Scientist: How does a small protein grip a site that mixes exposed hydrocarbon with acidic side chains and glycine-rich loops? The target is a DUF1579 domain-containing protein from Nonomuraea.

Target sequence: MHAGDEFTPPRPDPALRRLDFLVGTWSLTGQFDSTGETGAELRGTATFRWLPGGFFLVHHWSRTFHLDGHLVQDIGYEFYDYIPETDAYRSHFFTNLGGYDETGNKYLGHFDGPELVLIGPVRTTSRPHPDGTITQHTDLPAGPGQWIPWLHTQLHRTG

Starting minibinder: MPRLIRINIHIRLRKRAKNPVENIILLTERSPDGRRFLILTIPATPEAIEYNLARLRPATRRAVRLAIDEARERAEREDDVVLRRTYEVEDD

This is the structural model for those sequences.
């Protein structure tokens, strides 16, 4: 190093700013598309916060639902970043219900207009609304390029 | 010593389902040391089953097929089948 050089700290890619709509504390309600299960509603909370440095958005959730009378509690963490080489968002998730192997605990994402579309073990589409809410659709994989709607979730800001 | 994995399978088959996801398979796969997990929800259509089963380890695929076959046999006689099975198998 010589006297004229300055360290320029790494900065996060500007594309990460598109995830800012998620930041905050949220209450969750969701409804499964299964019409045969009374009380199969999902409820919970979520937070989205940037790690210091701005390279990773951290999503933490705690949500519950019933499956045939059994209470399921799903608590987890998900970390979002961005891959400039492919112009793709990416997340990795970890849950108390267990993780997938190397191919199953990851999402790749892109925006379709205002909607964030994440594709991994399921497909999740998140849409912000002018009233400050976020709606999400979750679809199950049914074949190559084939998806079947499964869960609808609404996020309401609480902080 | 063989490494055992625990496979939990939950199957819902309704004869008069109007929505494809009313008929589902929920699969969990877990090693005793907790380092290997799988959670997979499969729509119980023939096409979705074959697509998703191709992504499973052989031992897990065999267990899921056994449970599906049993649930389908019951569905010949019952309008709403809920089947739960737990298997412990050698990891292959």
């Amino acid at each position: 190093m010589h006297a004229g050089d300055e360290f320029t700290p790494p900065r996060p890619d500007p594309a990460l700013r598109r995830l800012d709509f998620l930041v905050g504390t949220w209450s969750l309600t969701g409804q499964f598309d299964s019409t045969g299960e009374t009380g199969a509603e999902l409820r919970g909370t979520a937070t989205f916060r940037w790690l210091p440095g701005g390279f990773f958005l951290v999503h933490h959730w705690s949500r519950t639902f019933h499956l045939d009378g059994h209470l399921v509690q799903d608590i987890g963490y998900e970390f979002y970043d961005y891959i400039p080489e492919t112009d793709a968002y990416r997340s990795h998730f970890f849950t108390n219900l267990g993780g997938y192997d190397e191919t199953g605990n990851k999402y790749l994402g892109h925006f379709d207009g205002p909607e964030l579309v994440l594709i991994g073990p399921v497909r999740t589409t998140s849409r912000p609304h002018p009233d400050g809410t976020i709606t999400q659709h979750t679809d199950l994989p049914a074949g190559p390029g084939q998806w079947i709607p499964w869960l609808h979730t609404q996020l309401h800001r609480t902080g | 010593m063989p490494r055992l994995i625990r496979i939990n399978i939950h199957i819902r088959l309704r004869k008069r389902a109007k929505n494809p996801v009313e008929n589902i398979i929920l699969l969990t796969e877990r090693s005793p040391d907790g380092r290997r997990f799988l959670i997979l929800t499969i729509p119980a259509t023939p096409e979705a089953i074959e697509y998703n089963l191709a992504r499973l380890r052989p031992a897990t695929r065999r267990a899921v097929r056994l449970a599906i076959d049993e649930a389908r046999e019951r569905a010949e006689r019952e309008d709403d089948v809920v089947l739960r099975r737990t298997y412990e198998v050698e990891d292959d």

Colleague: It has to cover the greasy surface without stranding polar groups. Initially, binder V21, T41 and P43 meet the target's L140, I148 and W150 patch, while binder R12 pairs with target E37 and D68. Every structure here, and every gain, loss or tie, is computed rather than measured.

Scientist: Take the binder mutations A to V at position 17 and L to Q at position 38. Neither original residue, in a loop and a strand respectively, steadily touches the target.

Colleague: This candidate ranks better and becomes the incumbent. The new residues make no steady contact either. Target D68 trades its salt bridge from binder R12 to R84, but the contacts don't explain the gain.

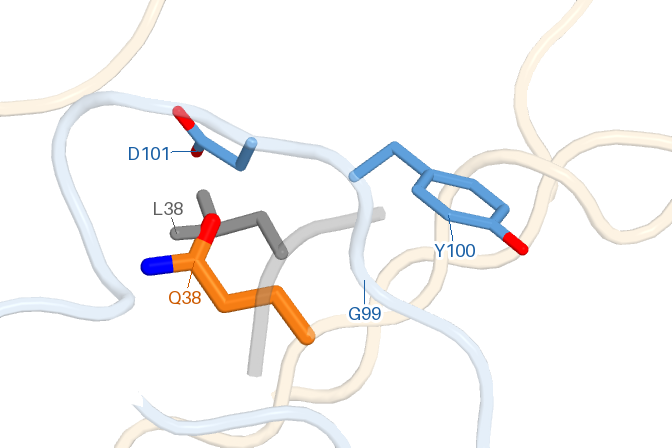
L to Q at position 38 near target G99, Y100 and D101, with the old side chain gray, the new orange and target residues blue. In every panel, a dashed line is a polar contact in that particular model; the discussion ignores those that don't recur across predictions.

Scientist: What about P to Q at position 20 and F to L at position 37? The loop proline rests on target I148; the phenylalanine covers target L97 and G98 and shares a backbone hydrogen bond with G99.

Colleague: It ranks far worse. Q20 loses I148, and L37 keeps only G98. Giving up both proline's rigidity and a broad ring plausibly loosens the fit.

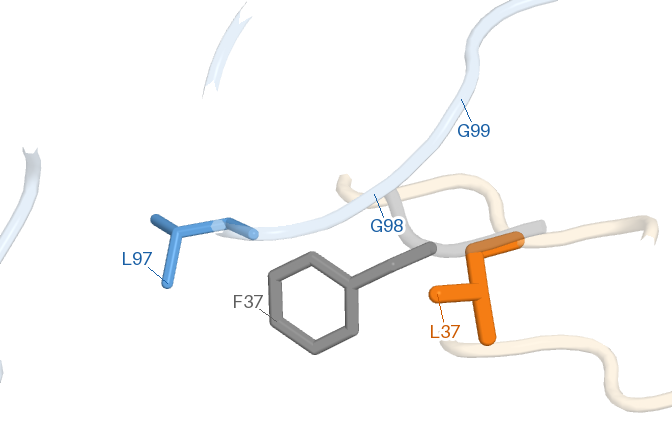
F to L at position 37 beside target L97, G98 and G99.

Scientist: Consider V to I at position 21, E to F at position 22 and T to R at position 41, all in strands. V21 touches target D33, S34, I148 and W150; E22 touches S34; T41 meets L140 and W150.

Colleague: The candidate ranks better, so these mutations join the incumbent. The pose shifts: I21 meets target T35, L140 and I148, R41 lies against L140 and W150, and F22 has no steady partner. Binder R12 regains target D68. Longer side chains may cover the hydrophobic patch more fully, though no mutation can be credited alone.

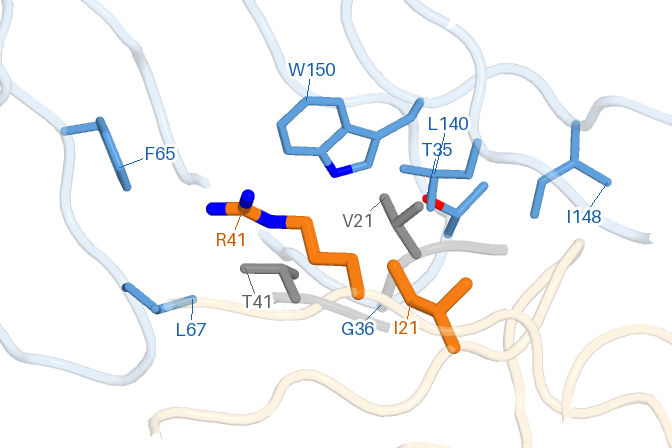
V to I at position 21 and T to R at position 41 near target L140, I148 and W150, with the old binder overlaid on the new pose.

Scientist: And R to F at position 14 with N to L at position 52? Strand residue R14 touches target G36, and helix residue N52 hydrogen-bonds to the backbone of target P141.

Colleague: Far worse, with no reliable placement of the binder. Leucine cannot make that hydrogen bond, which may contribute.

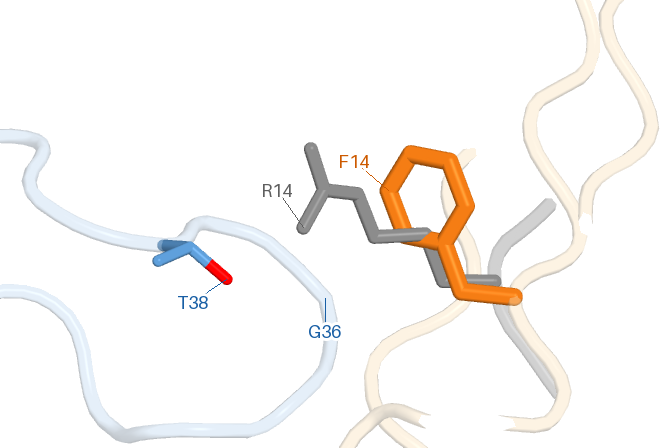
R to F at position 14, overlaid on the earlier pose near target G36 and T38.

Scientist: Try N to D at position 19, I to L at position 25 and F to H at position 37. The originals touch target T35 and I148, L67, and L97, respectively.

Colleague: That ranks worse. D19 keeps only I148, L25 just grazes L67, and H37 still meets L97. Added polarity beside hydrophobic residues may be the cost.

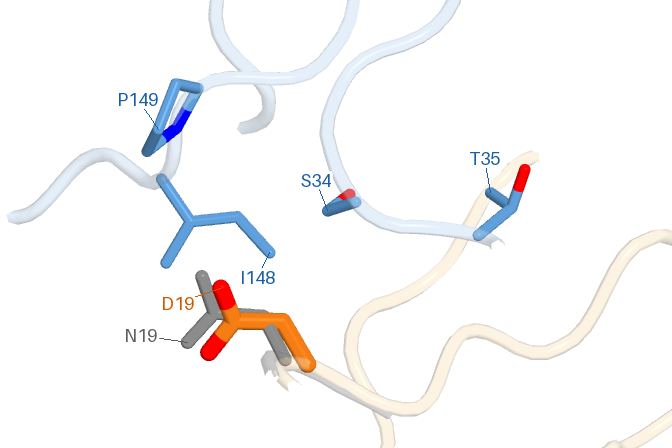
N to D at position 19 near target T35 and I148.

Scientist: Suppose I to L at position 25 comes with N to E at position 52 and R to K at position 57. Besides the contacts with target L67 and P141, this involves loop residue R57, which salt-bridges target D101 and hydrogen-bonds through backbone to E102.

Colleague: The ranking is far worse. L25 retains L67, but E52 only brushes P141, and K57 touches E102 without either polar bond. Keeping the positive charge apparently doesn't guarantee arginine's geometry.

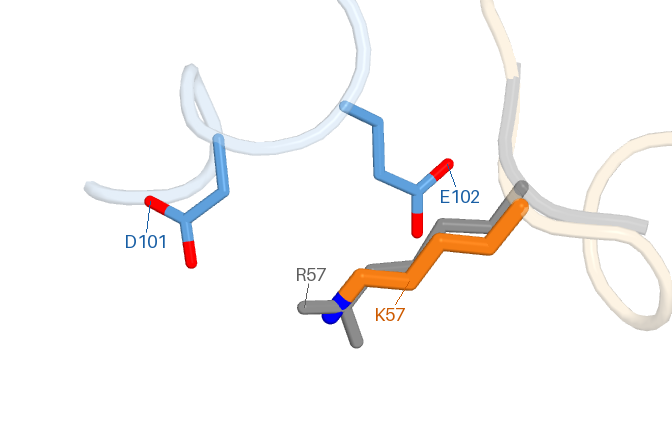
R to K at position 57 beside target D101 and E102.

Scientist: How about R to I at position 41 and A to T at position 48? R41 lies on target L140 and W150, and helix residue A48 on A142.

Colleague: This pair ranks far worse, and the pose becomes uncertain. Isoleucine may lack arginine's reach, or threonine may crowd a close approach.

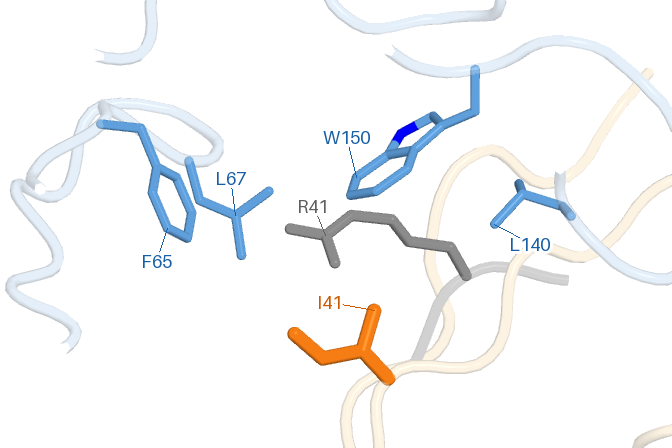
R to I at position 41, overlaid on the earlier pose near target L140 and W150.

Scientist: Then R to W at position 12, R to M at position 41 and R to D at position 84? R12 pairs with target D68, R41 covers L140 and W150, and strand residue R84 skims H70.

Colleague: It comes out far worse, without a dependable pose. Replacing these arginines removes a salt bridge and makes the binder more negative, probably a poor match for this acidic site.

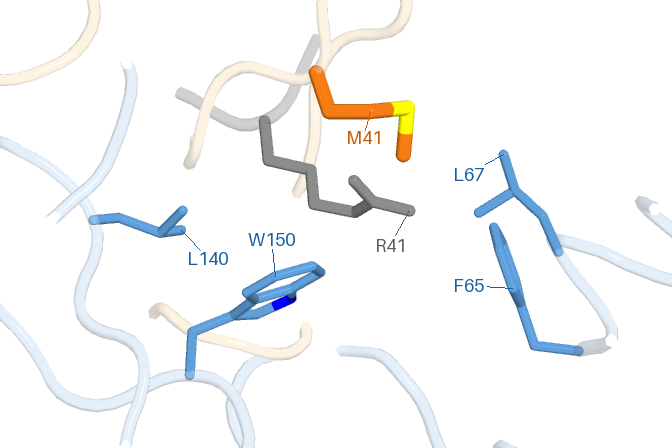
R to M at position 41, overlaid on the earlier pose near target L140 and W150.

Scientist: What of I to M at position 21 and I to V at position 25? I21 meets target T35, L140 and I148, while I25 meets L67.

Colleague: They rank worse. M21 keeps L140 but trades its other partners for S34 and W150; V25 still touches L67. Branched isoleucine may fit position 21 more snugly than flexible methionine.

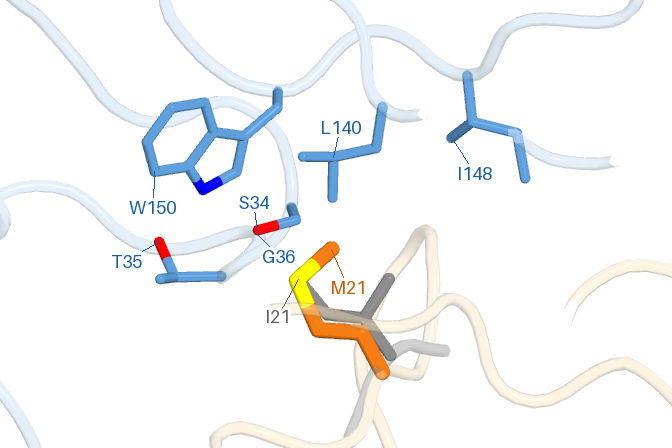
I to M at position 21 among target S34, T35, L140, I148 and W150.

Scientist: Take V to A at position 17 and N to D at position 52. V17 now touches target T35 and G36, and N52 bonds to P141.

Colleague: The result ranks far worse. The pose moves, and neither replacement holds a steady contact. Alanine offers less surface, and charged aspartate cannot donate a hydrogen bond to a backbone carbonyl, so both could matter.

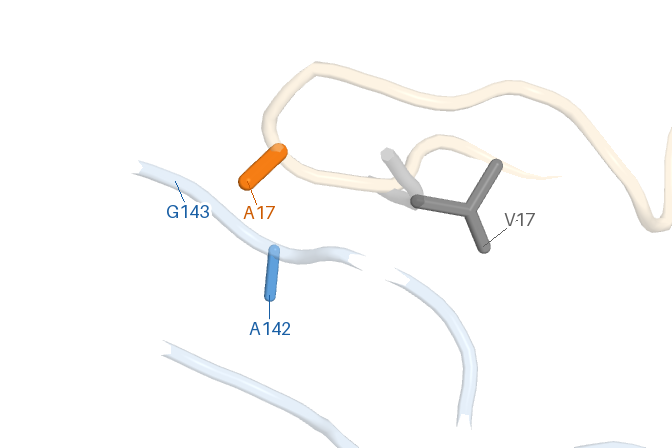
V to A at position 17, with target A142 and G143 drawn and the old binder overlaid on the new pose.

Scientist: Next, I to M at position 25, P to E at position 43 and Y to L at position 51. I25 touches target L67; P43 meets L140, A142 and I148; helix residue Y51 covers P141, G143 and P144.

Colleague: No trustworthy pose emerges, and it ranks far worse. Glutamate would bring charge into the hydrophobic patch, while leucine lacks tyrosine's flat face for the target's prolines.

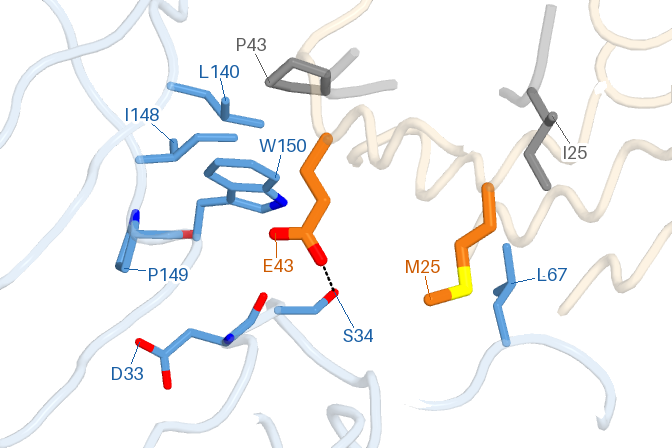
P to E at position 43 and I to M at position 25 near target L67, L140 and I148.

Scientist: What happens with N to S at position 52, R to D at position 55 and L to A at position 56? N52 bonds to the target backbone at P141, R55 does so at G120 and P121, and L56 grazes E102 and T103.

Colleague: The candidate ranks far worse, its placement unresolved. Serine may be too short to reach, and aspartate replaces a hydrogen-bond donor with negative charge near target acids.

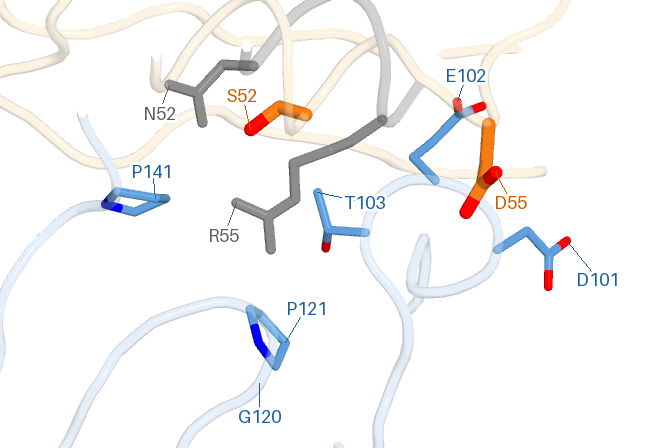
R to D at position 55 and N to S at position 52, overlaid on the earlier pose near target G120, P121 and P141.

Scientist: Consider I to M at position 25, G to R at position 34 and L to R at position 66. Only I25 has a steady target partner, L67.

Colleague: It ranks about the same, and the incumbent stays. M25 keeps L67, and neither arginine engages the target. Methionine seems tolerable here, which points toward positions 43 and 51 in its earlier combination.

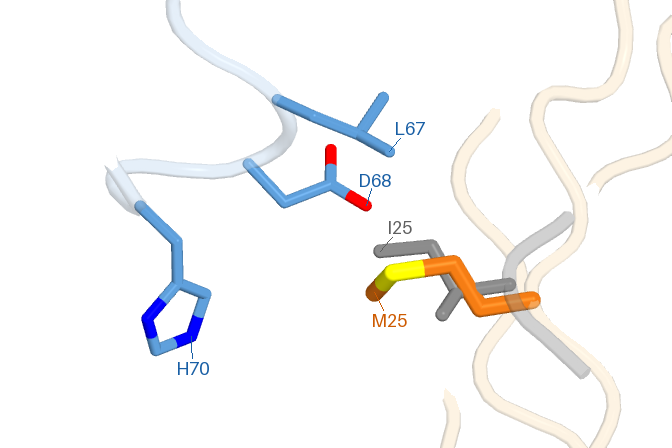
I to M at position 25 beside target L67, D68 and H70.

Scientist: And Y to R at position 51, L to G at position 56 and R to Q at position 84? Y51 covers target P141, G143 and P144; L56 lightly touches E102 and T103, and R84 skims H70.

Colleague: This ranks far worse, with no convincing pose. Losing the aromatic face is again a suspect, though glycine could also loosen the binder's loop.

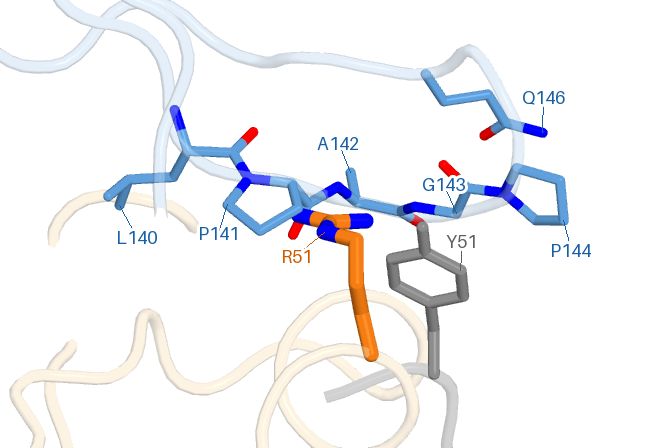
Y to R at position 51, overlaid on the earlier pose near target P141, G143 and P144.

Scientist: Try I to F at position 21, A to K at position 48 and L to I at position 56. Their target partners are T35, L140 and I148 for I21, A142 for A48, and marginally E102 and T103 for L56.

Colleague: Those mutations rank far worse and leave the pose in doubt. Extra bulk at 21 or 48 may hold the surfaces apart.

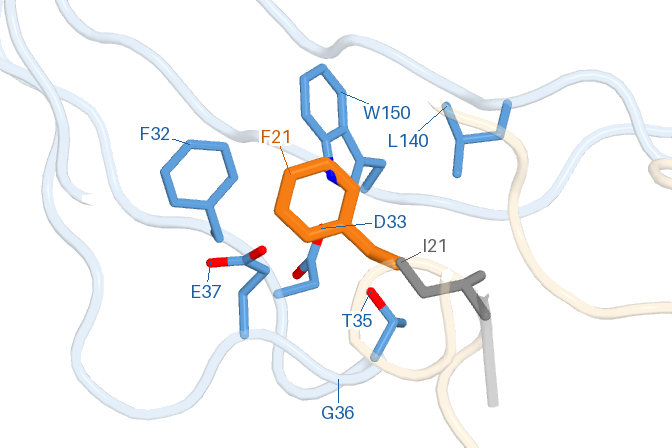
I to F at position 21, overlaid on the earlier pose near target T35, L140 and W150.

Scientist: How about I to Q at position 25, F to L at position 37 and R to I at position 57? The originals meet target L67, L97, and the D101 and E102 pair, respectively.

Colleague: The set ranks worse. Q25 and L37 keep their partners, but I57 loses contact, and binder T60 lets go of target E102. Losing those polar bonds is a likely cost.

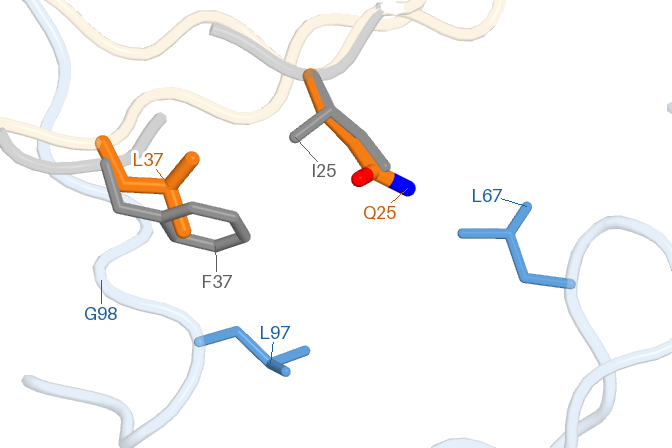
F to L at position 37 and I to Q at position 25 near target L97 and L67, with the old binder overlaid on the new pose.

Scientist: What about P to A at position 20 and P to I at position 43? P20 now just brushes target T35, while P43 sits against L140, A142 and I148.

Colleague: It ranks far worse and has no well-defined pose. Isoleucine is hydrophobic too, so the prolines' shape or backbone restraint may be what's missing.

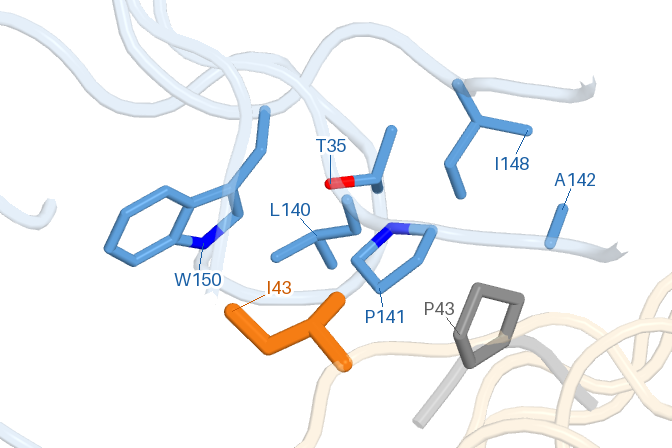
P to I at position 43, overlaid on the earlier pose near target L140, A142 and I148.

Scientist: And F to N at position 37 with P to L at position 43? F37 touches target L97, and P43 that same hydrophobic patch.

Colleague: Again the ranking is far worse, with the binder's position uncertain. Leucine may fit poorly where compact proline sits, and asparagine offers L97 little nonpolar surface.

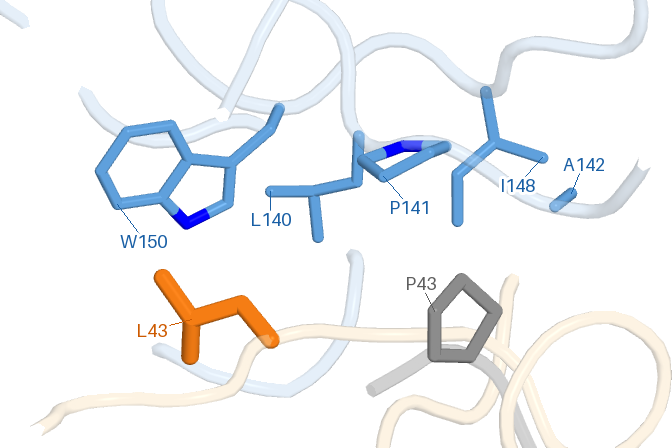
P to L at position 43, overlaid on the earlier pose near target L140, A142 and I148.

Scientist: Which design comes out best overall?

Colleague: The incumbent carrying V17, I21, F22, Q38 and R41. It ranks far better than the start, and its predicted interface is confident.

Final sequence: MPRLIRINIHIRLRKRVKNPIFNIILLTERSPDGRRFQILRIPATPEAIEYNLARLRPATRRAVRLAIDEARERAEREDDVVLRRTYEVEDD

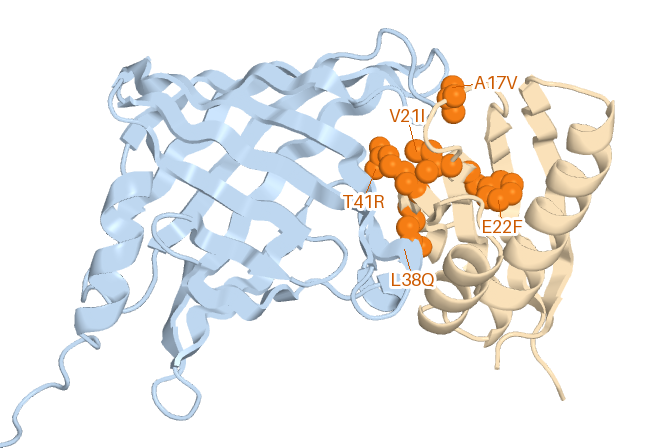
The final complex, with the target pale blue, the binder pale orange and side chains differing from the start as orange spheres.

Scientist: So what does this target want from a binder?

Colleague: The predictions favor close-fitting cover for target L140, I148 and W150: branched I21, long R41 and compact P43. They favor small A48 and aromatic Y51 along target P141 to P144, F37 against target L97, and a hydrophobic residue at 25 against target L67. Binder N52 and R55 supply hydrogen bonds to the target backbone, while R12 and R57 pair with target D68 and D101.

Since the mutations come in groups, each preference is an inference. The predictions argue against bulk at 21 or 48, replacing P43 or Y51, removing those hydrogen-bond donors, and adding acids near the hydrophobic patch or the target's own acidic residues.